The starting design is a 70-residue minibinder modelled against Stage 0 sporulation protein A homolog, a protein from Bacillota.

Target sequence: MFLINILLVDDHALFSKSLEIALSDYSEIQAFDSINDISQIDNFIESQKPDIILMDINLKNIASEDGLELTKQILNCHPEQKIVILSGYDLPVYRSEAKKIGAKGFINKNIEPEKLISLLSKILHNAIIFDKEVLFLEELTDSEKQILQFIADGMKRKEIASTLYISERTLSNHLQHIFEKLGVTSSVEAVTKAIQMGYIPPIC

Starting binder: SRRRRKLKRLVELLEKYPSENYEEVFEEIVELARELFGEDFSEEEVKESFEDPEFFIAVKNFLRAKLKRE

All structures and outcomes here come from a structural model, so they are plausible predictions that no experiment has checked.

The binder's fourth helix makes most of the contact. Its Phe55, Ala58, Val59 and Phe62 cover a largely nonpolar patch around target Leu14, Phe15, Ser18 and Leu19. Farther along, binder Lys66 and Arg69 reach target Ser24, Asp25 and Tyr26. Binder Phe37, in the second helix, and Phe41, in the following loop, flank target Leu14. Every substitution below is in the binder, and each mutant is compared with the parent sequence, meaning the best design so far.

Q: Where is the E39K, L63V, A65K mutant predicted to land relative to the parent sequence?

A: Below it. Binder Glu39 forms a salt bridge with target Lys17, while Leu63 and Ala65 rest on target Ser18 and Pro113. The mutant has no reliable pose. Like charges at position 39 or crowding at 65 could be responsible, but the effects cannot be separated.

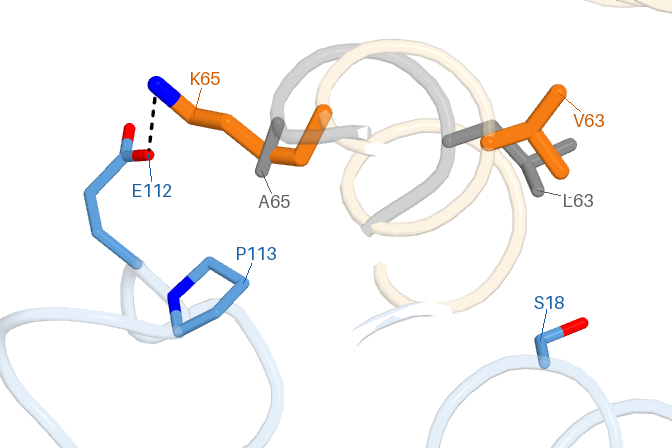
A65K and L63V near target Ser18, Glu112 and Pro113, with old side chains gray, new ones orange and target residues blue. In every panel, a dashed line is a polar contact in that particular model; a bond that most other predictions lack is treated as absent in the text.

Q: Can the F41W mutant be expected to out-bind the parent sequence?

A: No, it falls short. Binder Phe41 lies against target Ala13 and Leu14, and with tryptophan there the model finds no convincing placement. The larger ring may not fit this spot.

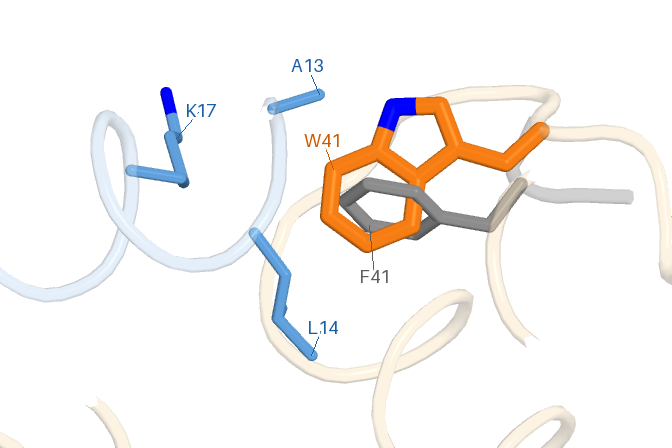
F41W beside target Ala13, Leu14 and Lys17.

Q: Is the F41D, F62I, L63F, K66T mutant a stronger or weaker predicted binder than the parent sequence?

A: Much weaker, and its pose is uncertain. It gives up binder Phe41's packing, Phe62's broad contact from target Phe15 to Pro113, and Lys66's bonds to target Ser24 and Asp25. It also puts a ring at position 63, beside target Ser18. Any of these might contribute.

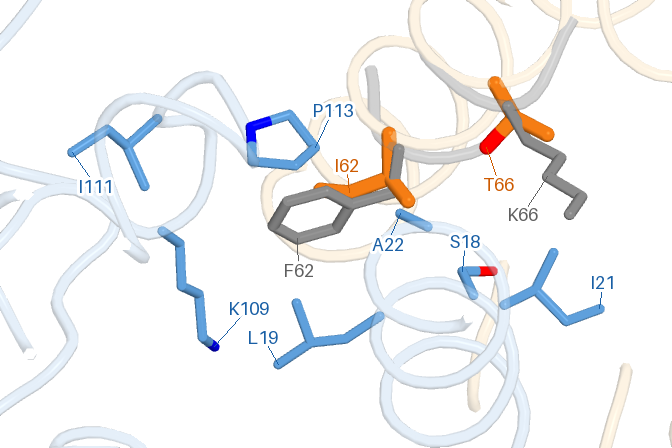
F62I and K66T, laid onto the parent's pose, near target Ser18, Leu19, Ile21, Ala22 and Pro113.

Q: Where does the model place the A33K, E39D, F62A, L63Y mutant?

A: Below the parent sequence, without a dependable pose. Binder Ala33 only grazes target Leu14, and Asp39 keeps its charge with less reach toward target Lys17. Stripping the ring from position 62 while enlarging 63 plausibly spoils the fit around target Ser18, though neither change is tested alone.

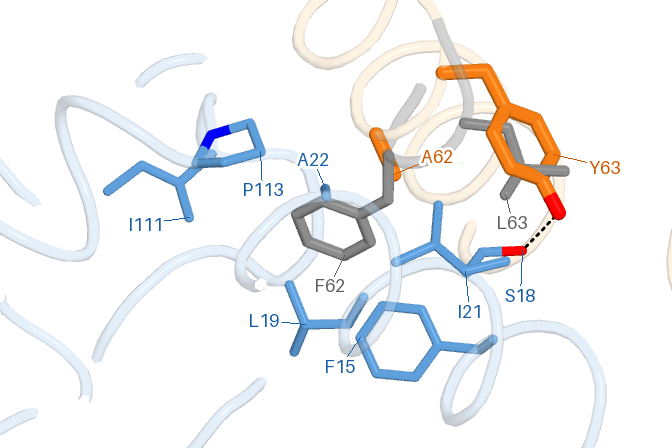
F62A and L63Y near target Phe15, Ser18, Leu19 and Ala22.

Q: Can the R3L, F37T, A58W mutant out-bind the parent sequence in the model?

A: No, it falls far short and has no trustworthy pose. Binder Arg3 hardly meets the target, but Phe37 covers target Leu14, Lys17 and Ile21, and Ala58 sits against target Phe15 and Lys109. Threonine may cover too little, and tryptophan may need too much room.

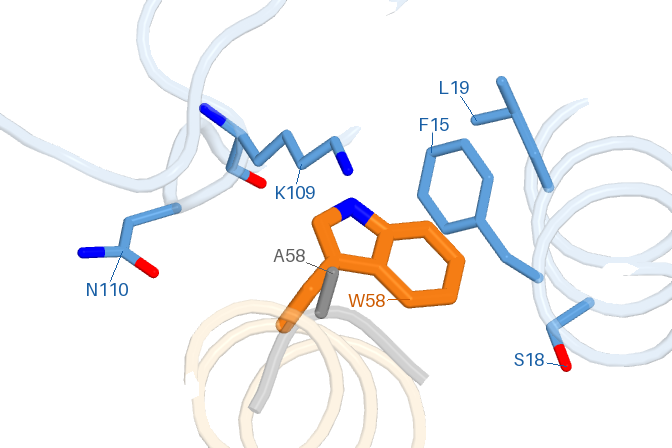
A58W among target Phe15, Lys109 and Asn110.

Q: Is the F37L, F55P, R69Y mutant predicted to bind more strongly or more weakly?

A: Neither, it is about on par with the parent sequence, which stays. Binder Leu37 keeps the contacts with target Leu14, Lys17 and Ile21, suggesting that an aliphatic side chain can serve here. Pro55 retains target His12 but loses Phe15, while Tyr69 still meets target Tyr26 and hydrogen-bonds to the Asp25 backbone. Gains and losses may cancel.

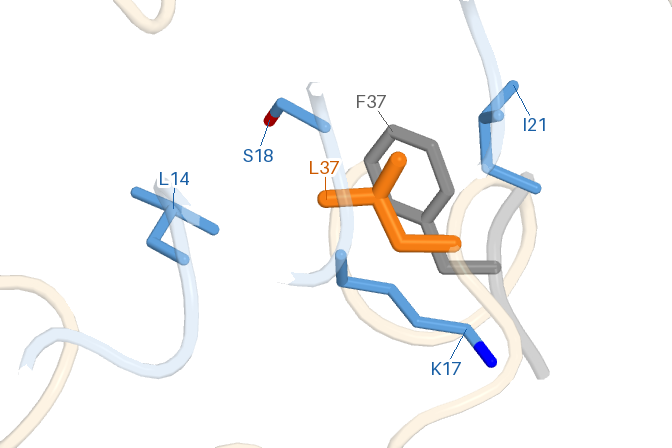
F37L against target Leu14, Lys17 and Ile21.

Q: Where does the D52F mutant land in the predictions?

A: Above the parent sequence, so it is carried forward. In the loop before the fourth helix, binder Asp52 hydrogen-bonds to target Asn58, whereas Phe52 merely brushes His12 and Asn58. Binder Ile57 gains target Leu137, but the first helix loses its backbone hydrogen bonds to target Ser143. These contacts do not explain the gain.

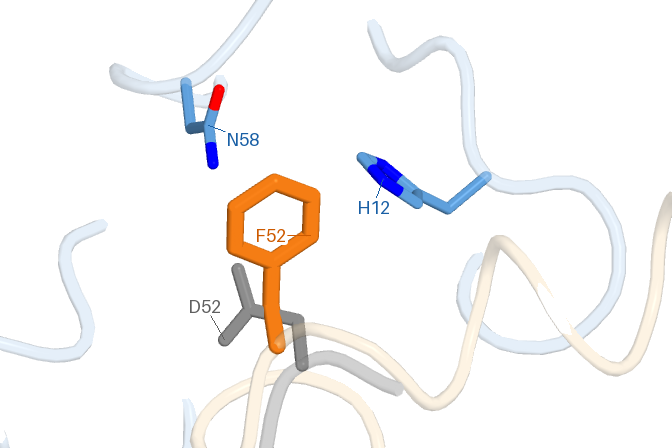
D52F near target His12 and Asn58, with the old binder laid onto the new pose.

Q: Is the E48K mutant expected to out-bind the parent sequence?

A: No, it ties and is not kept. Binder Glu48, in the third helix, scarcely reaches target His12. Lys48 makes a backbone hydrogen bond with His12 and packs against target Asn61, but these added contacts bring no clear benefit.

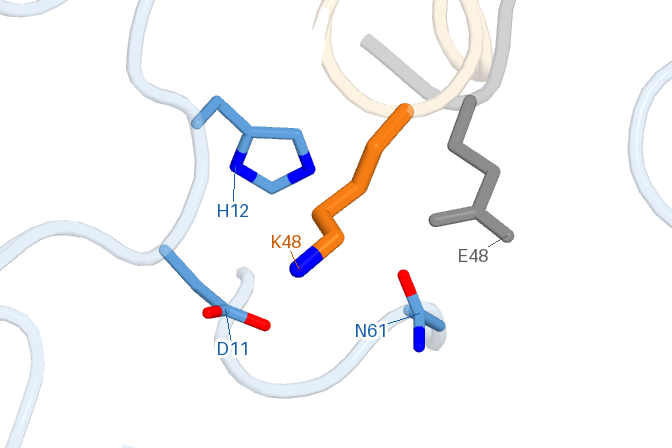
E48K near target Asp11, His12 and Asn61, with the old binder laid onto the new pose.

Q: Is the F55L, V59I mutant a stronger or weaker binder in the model?

A: Stronger, and it becomes the parent sequence. Binder Leu55 keeps target His12, Phe15 and Lys109 while shedding the ring's contacts with the polar Asp56 and Asn58. Ile59 meets target Leu14, Phe15 and Ser18, as valine does, with an extra carbon. Together they may fit the nonpolar patch more closely.

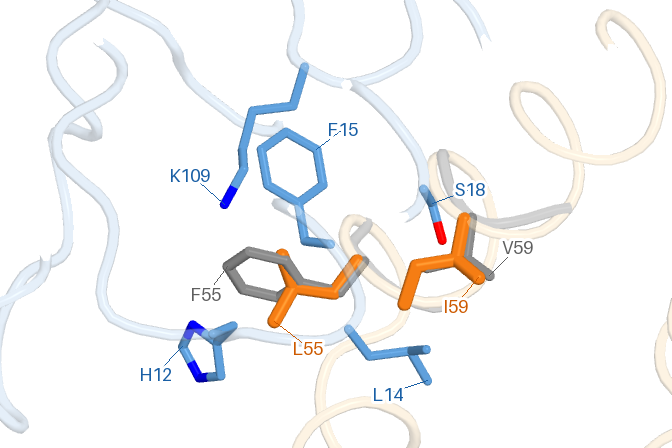
F55L and V59I near target His12, Leu14, Phe15, Ser18 and Lys109, with the old binder laid onto the new pose.

Q: Where is the Y22R, E48K, E70M mutant predicted to land?

A: Above the parent sequence, and all three substitutions are kept. Lys48 again reaches target His12 and Asn61. Neither Arg22 nor Met70 contacts the target steadily, but they replace a tyrosine that skims target Tyr165 and a glutamate close to target Asp25. Relieving that charge repulsion may help. E48K alone ties on an earlier parent, so it cannot simply take the credit.

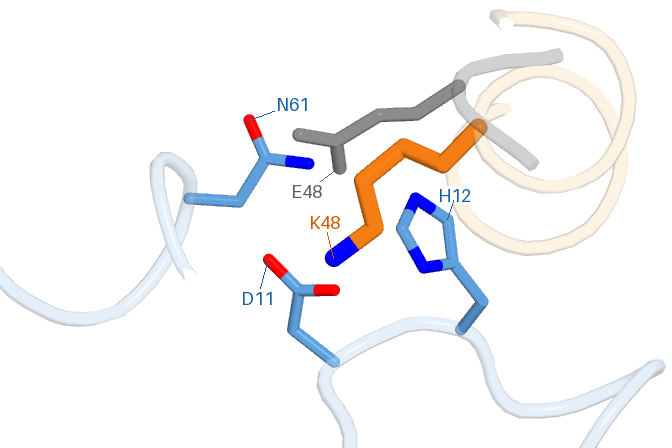
E48K beside target Asp11, His12 and Asn61.

Q: Can the V25I, I57Q, F62K mutant out-bind the parent sequence, as modelled?

A: No, it falls short. Binder position 25 stays off the target, and 57 only skims target Asn110 before and after. Lys62 keeps much of the ring's packing and hydrogen-bonds to the backbone of target Lys109 and Ile111, but loses Phe15. Binder Arg69 also stops packing on target Asp25. The contacts single out no cause.

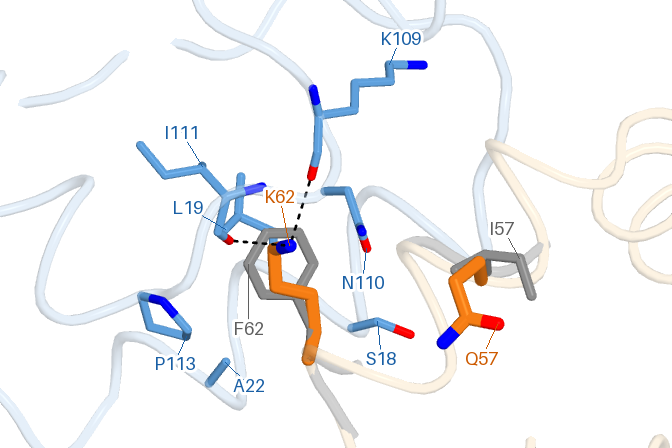
F62K and I57Q near target Ser18, Leu19, Lys109, Asn110 and Ile111.

Q: Is the P18K, F52D, E54A, F62K mutant a stronger or weaker predicted binder?

A: Stronger, so it becomes the parent sequence, with a shifted pose. Binder position 18 has no steady contact either way. Ala54 still packs on target Gly88 and Tyr89, and the restored Asp52 takes over the hydrogen bond to Tyr89 from Glu54. Binder Glu39 regains its salt bridge with target Lys17.

Lys62 lays its carbon chain along target Ser18, Leu19 and Ala22 and again bonds to the Lys109 and Ile111 backbone, where carbonyl oxygens would suit its amine. Since F62K also appears in the previous, lower-ranked mutant, its value may depend on the accompanying substitutions.

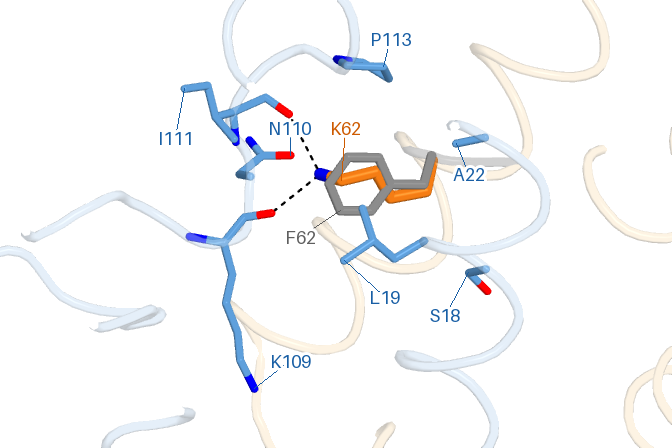
F62K among target Ser18, Leu19, Ala22, Lys109 and Ile111.

Q: Where does the model put the S49Y, D52F, A58N, K66Y mutant?

A: Far below the parent sequence, with no reliable pose. It removes binder Asp52's bond to target Tyr89 and Lys66's bonds to target Ser24 and Asp25. It also enlarges position 49, near target His12, and puts a polar group at 58, against target Phe15. The damage cannot be assigned to any one change.

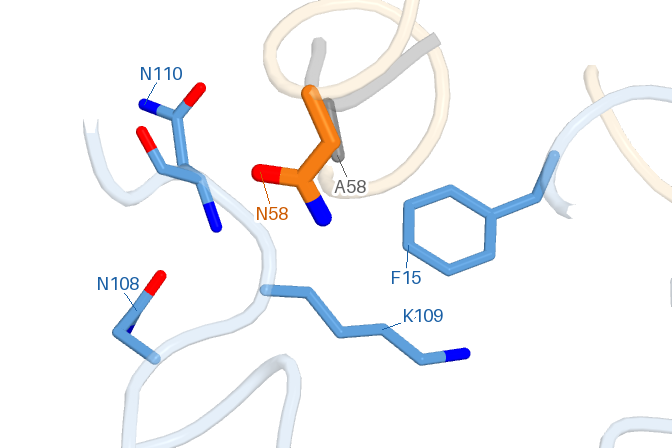
A58N, laid onto the parent's pose, near target Phe15, Lys109 and Asn110.

Q: Can the A33I, F41I, D52W, K66L mutant be expected to out-bind the parent sequence?

A: No, it falls far short, and the pose moves. Binder Ile33 gains target Leu14, but Ile41 barely reaches the surface that phenylalanine covers. Trp52 trades the bond to target Tyr89 for packing on Asn58, and Leu66 keeps target Ile21 while losing Ser24 and Asp25. Binder Glu39 and Arg69 lose salt bridges too. The new nonpolar contacts apparently cannot make up for these losses.

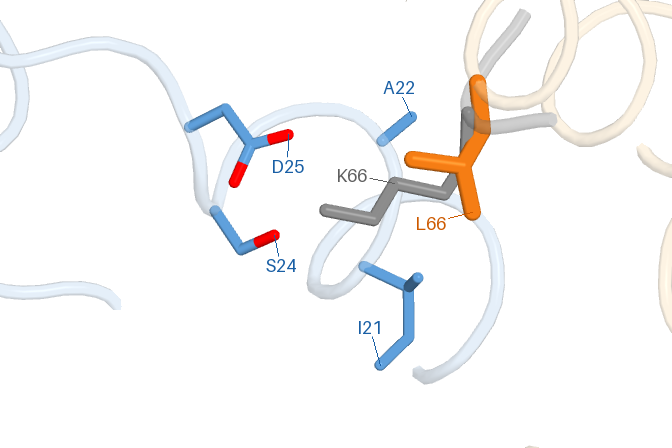
K66L near target Ile21, Ala22, Ser24 and Asp25.

Q: Is the E43F, S49D, R64K mutant predicted to be a stronger or weaker binder?

A: Neither, it is about level, so the parent sequence stays. Binder positions 43 and 64 make no steady target contact. Ser49 only grazes target His12, whereas Asp49, in a shifted pose, packs on it and hydrogen-bonds to the backbone of target Ala13, Leu14 and Phe15. A carboxylate suits the free amides at the start of a helix, but the cost of shedding water may offset that.

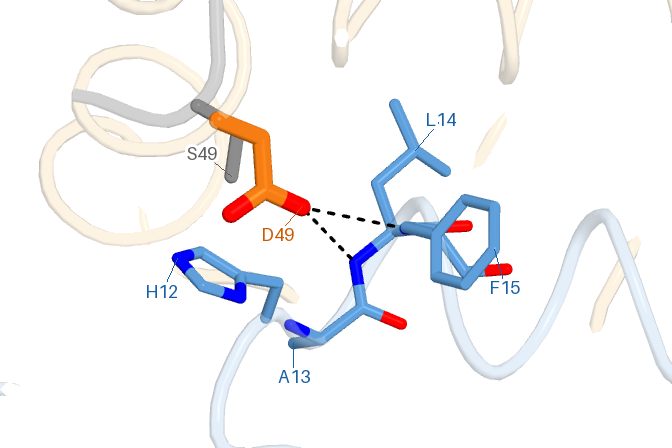
S49D near target His12, Ala13, Leu14 and Phe15, with the old binder laid onto the new pose.

Q: Where is the S49F mutant predicted to land relative to the parent sequence?

A: Far below it. Unlike the serine, binder Phe49 packs on target His12, Ala13 and Leu14, but neighboring binder Phe50 loses Leu14. The ring may displace that contact and cover backbone amides without bonding to them. This reading also fits the tolerated aspartate and the poor result of the mutant containing S49Y.

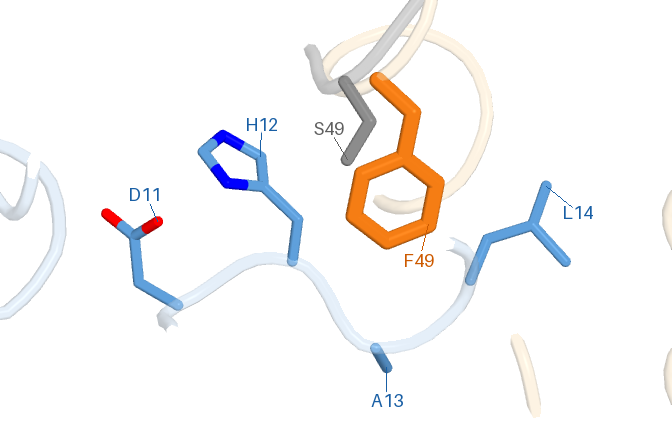
S49F near target Asp11, His12, Ala13 and Leu14, with the old binder laid onto the new pose.

The best design overall carries P18K, Y22R, E48K, E54A, F55L, V59I, F62K and E70M, with position 52 back at aspartate. It is predicted to bind far better than the start, and its interface is modelled with confidence.

Final binder: SRRRRKLKRLVELLEKYKSENREEVFEEIVELARELFGEDFSEEEVKKSFEDPALFIAIKNKLRAKLKRM

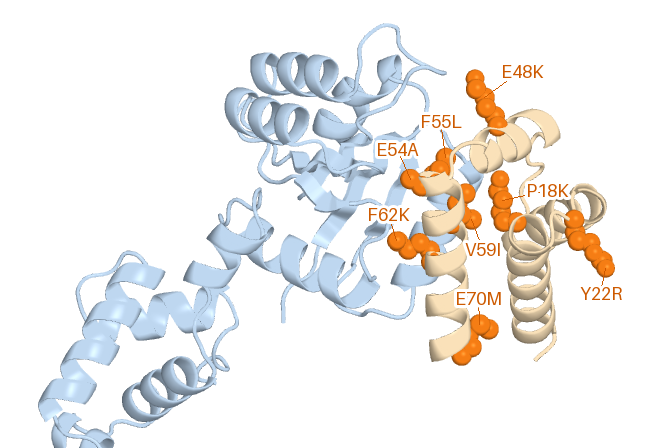
The final complex, with the target pale blue, the binder pale orange and side chains that differ from the start as orange spheres.

The predictions favor a close nonpolar fit over target Leu14 and Phe15: phenylalanine at binder positions 41 and 50, phenylalanine or possibly leucine at 37, leucine at 55 paired with isoleucine at 59, and a small residue at 58. Position 62 appears to need a substantial side chain along target Ser18, Leu19 and Ala22, and in the best design a lysine there also reaches the target backbone.

Around this core, the model favors complementary polar groups: binder Glu39 for target Lys17, Asp52 beside Ala54 for target Tyr89, and Lys66 and Arg69, with no acid at 70, for target Asp25. Most of these preferences come from combined substitutions and remain tentative. The clearest things to avoid, each tested alone, are tryptophan at binder position 41 and phenylalanine at 49, where the predictions favor a small polar side chain.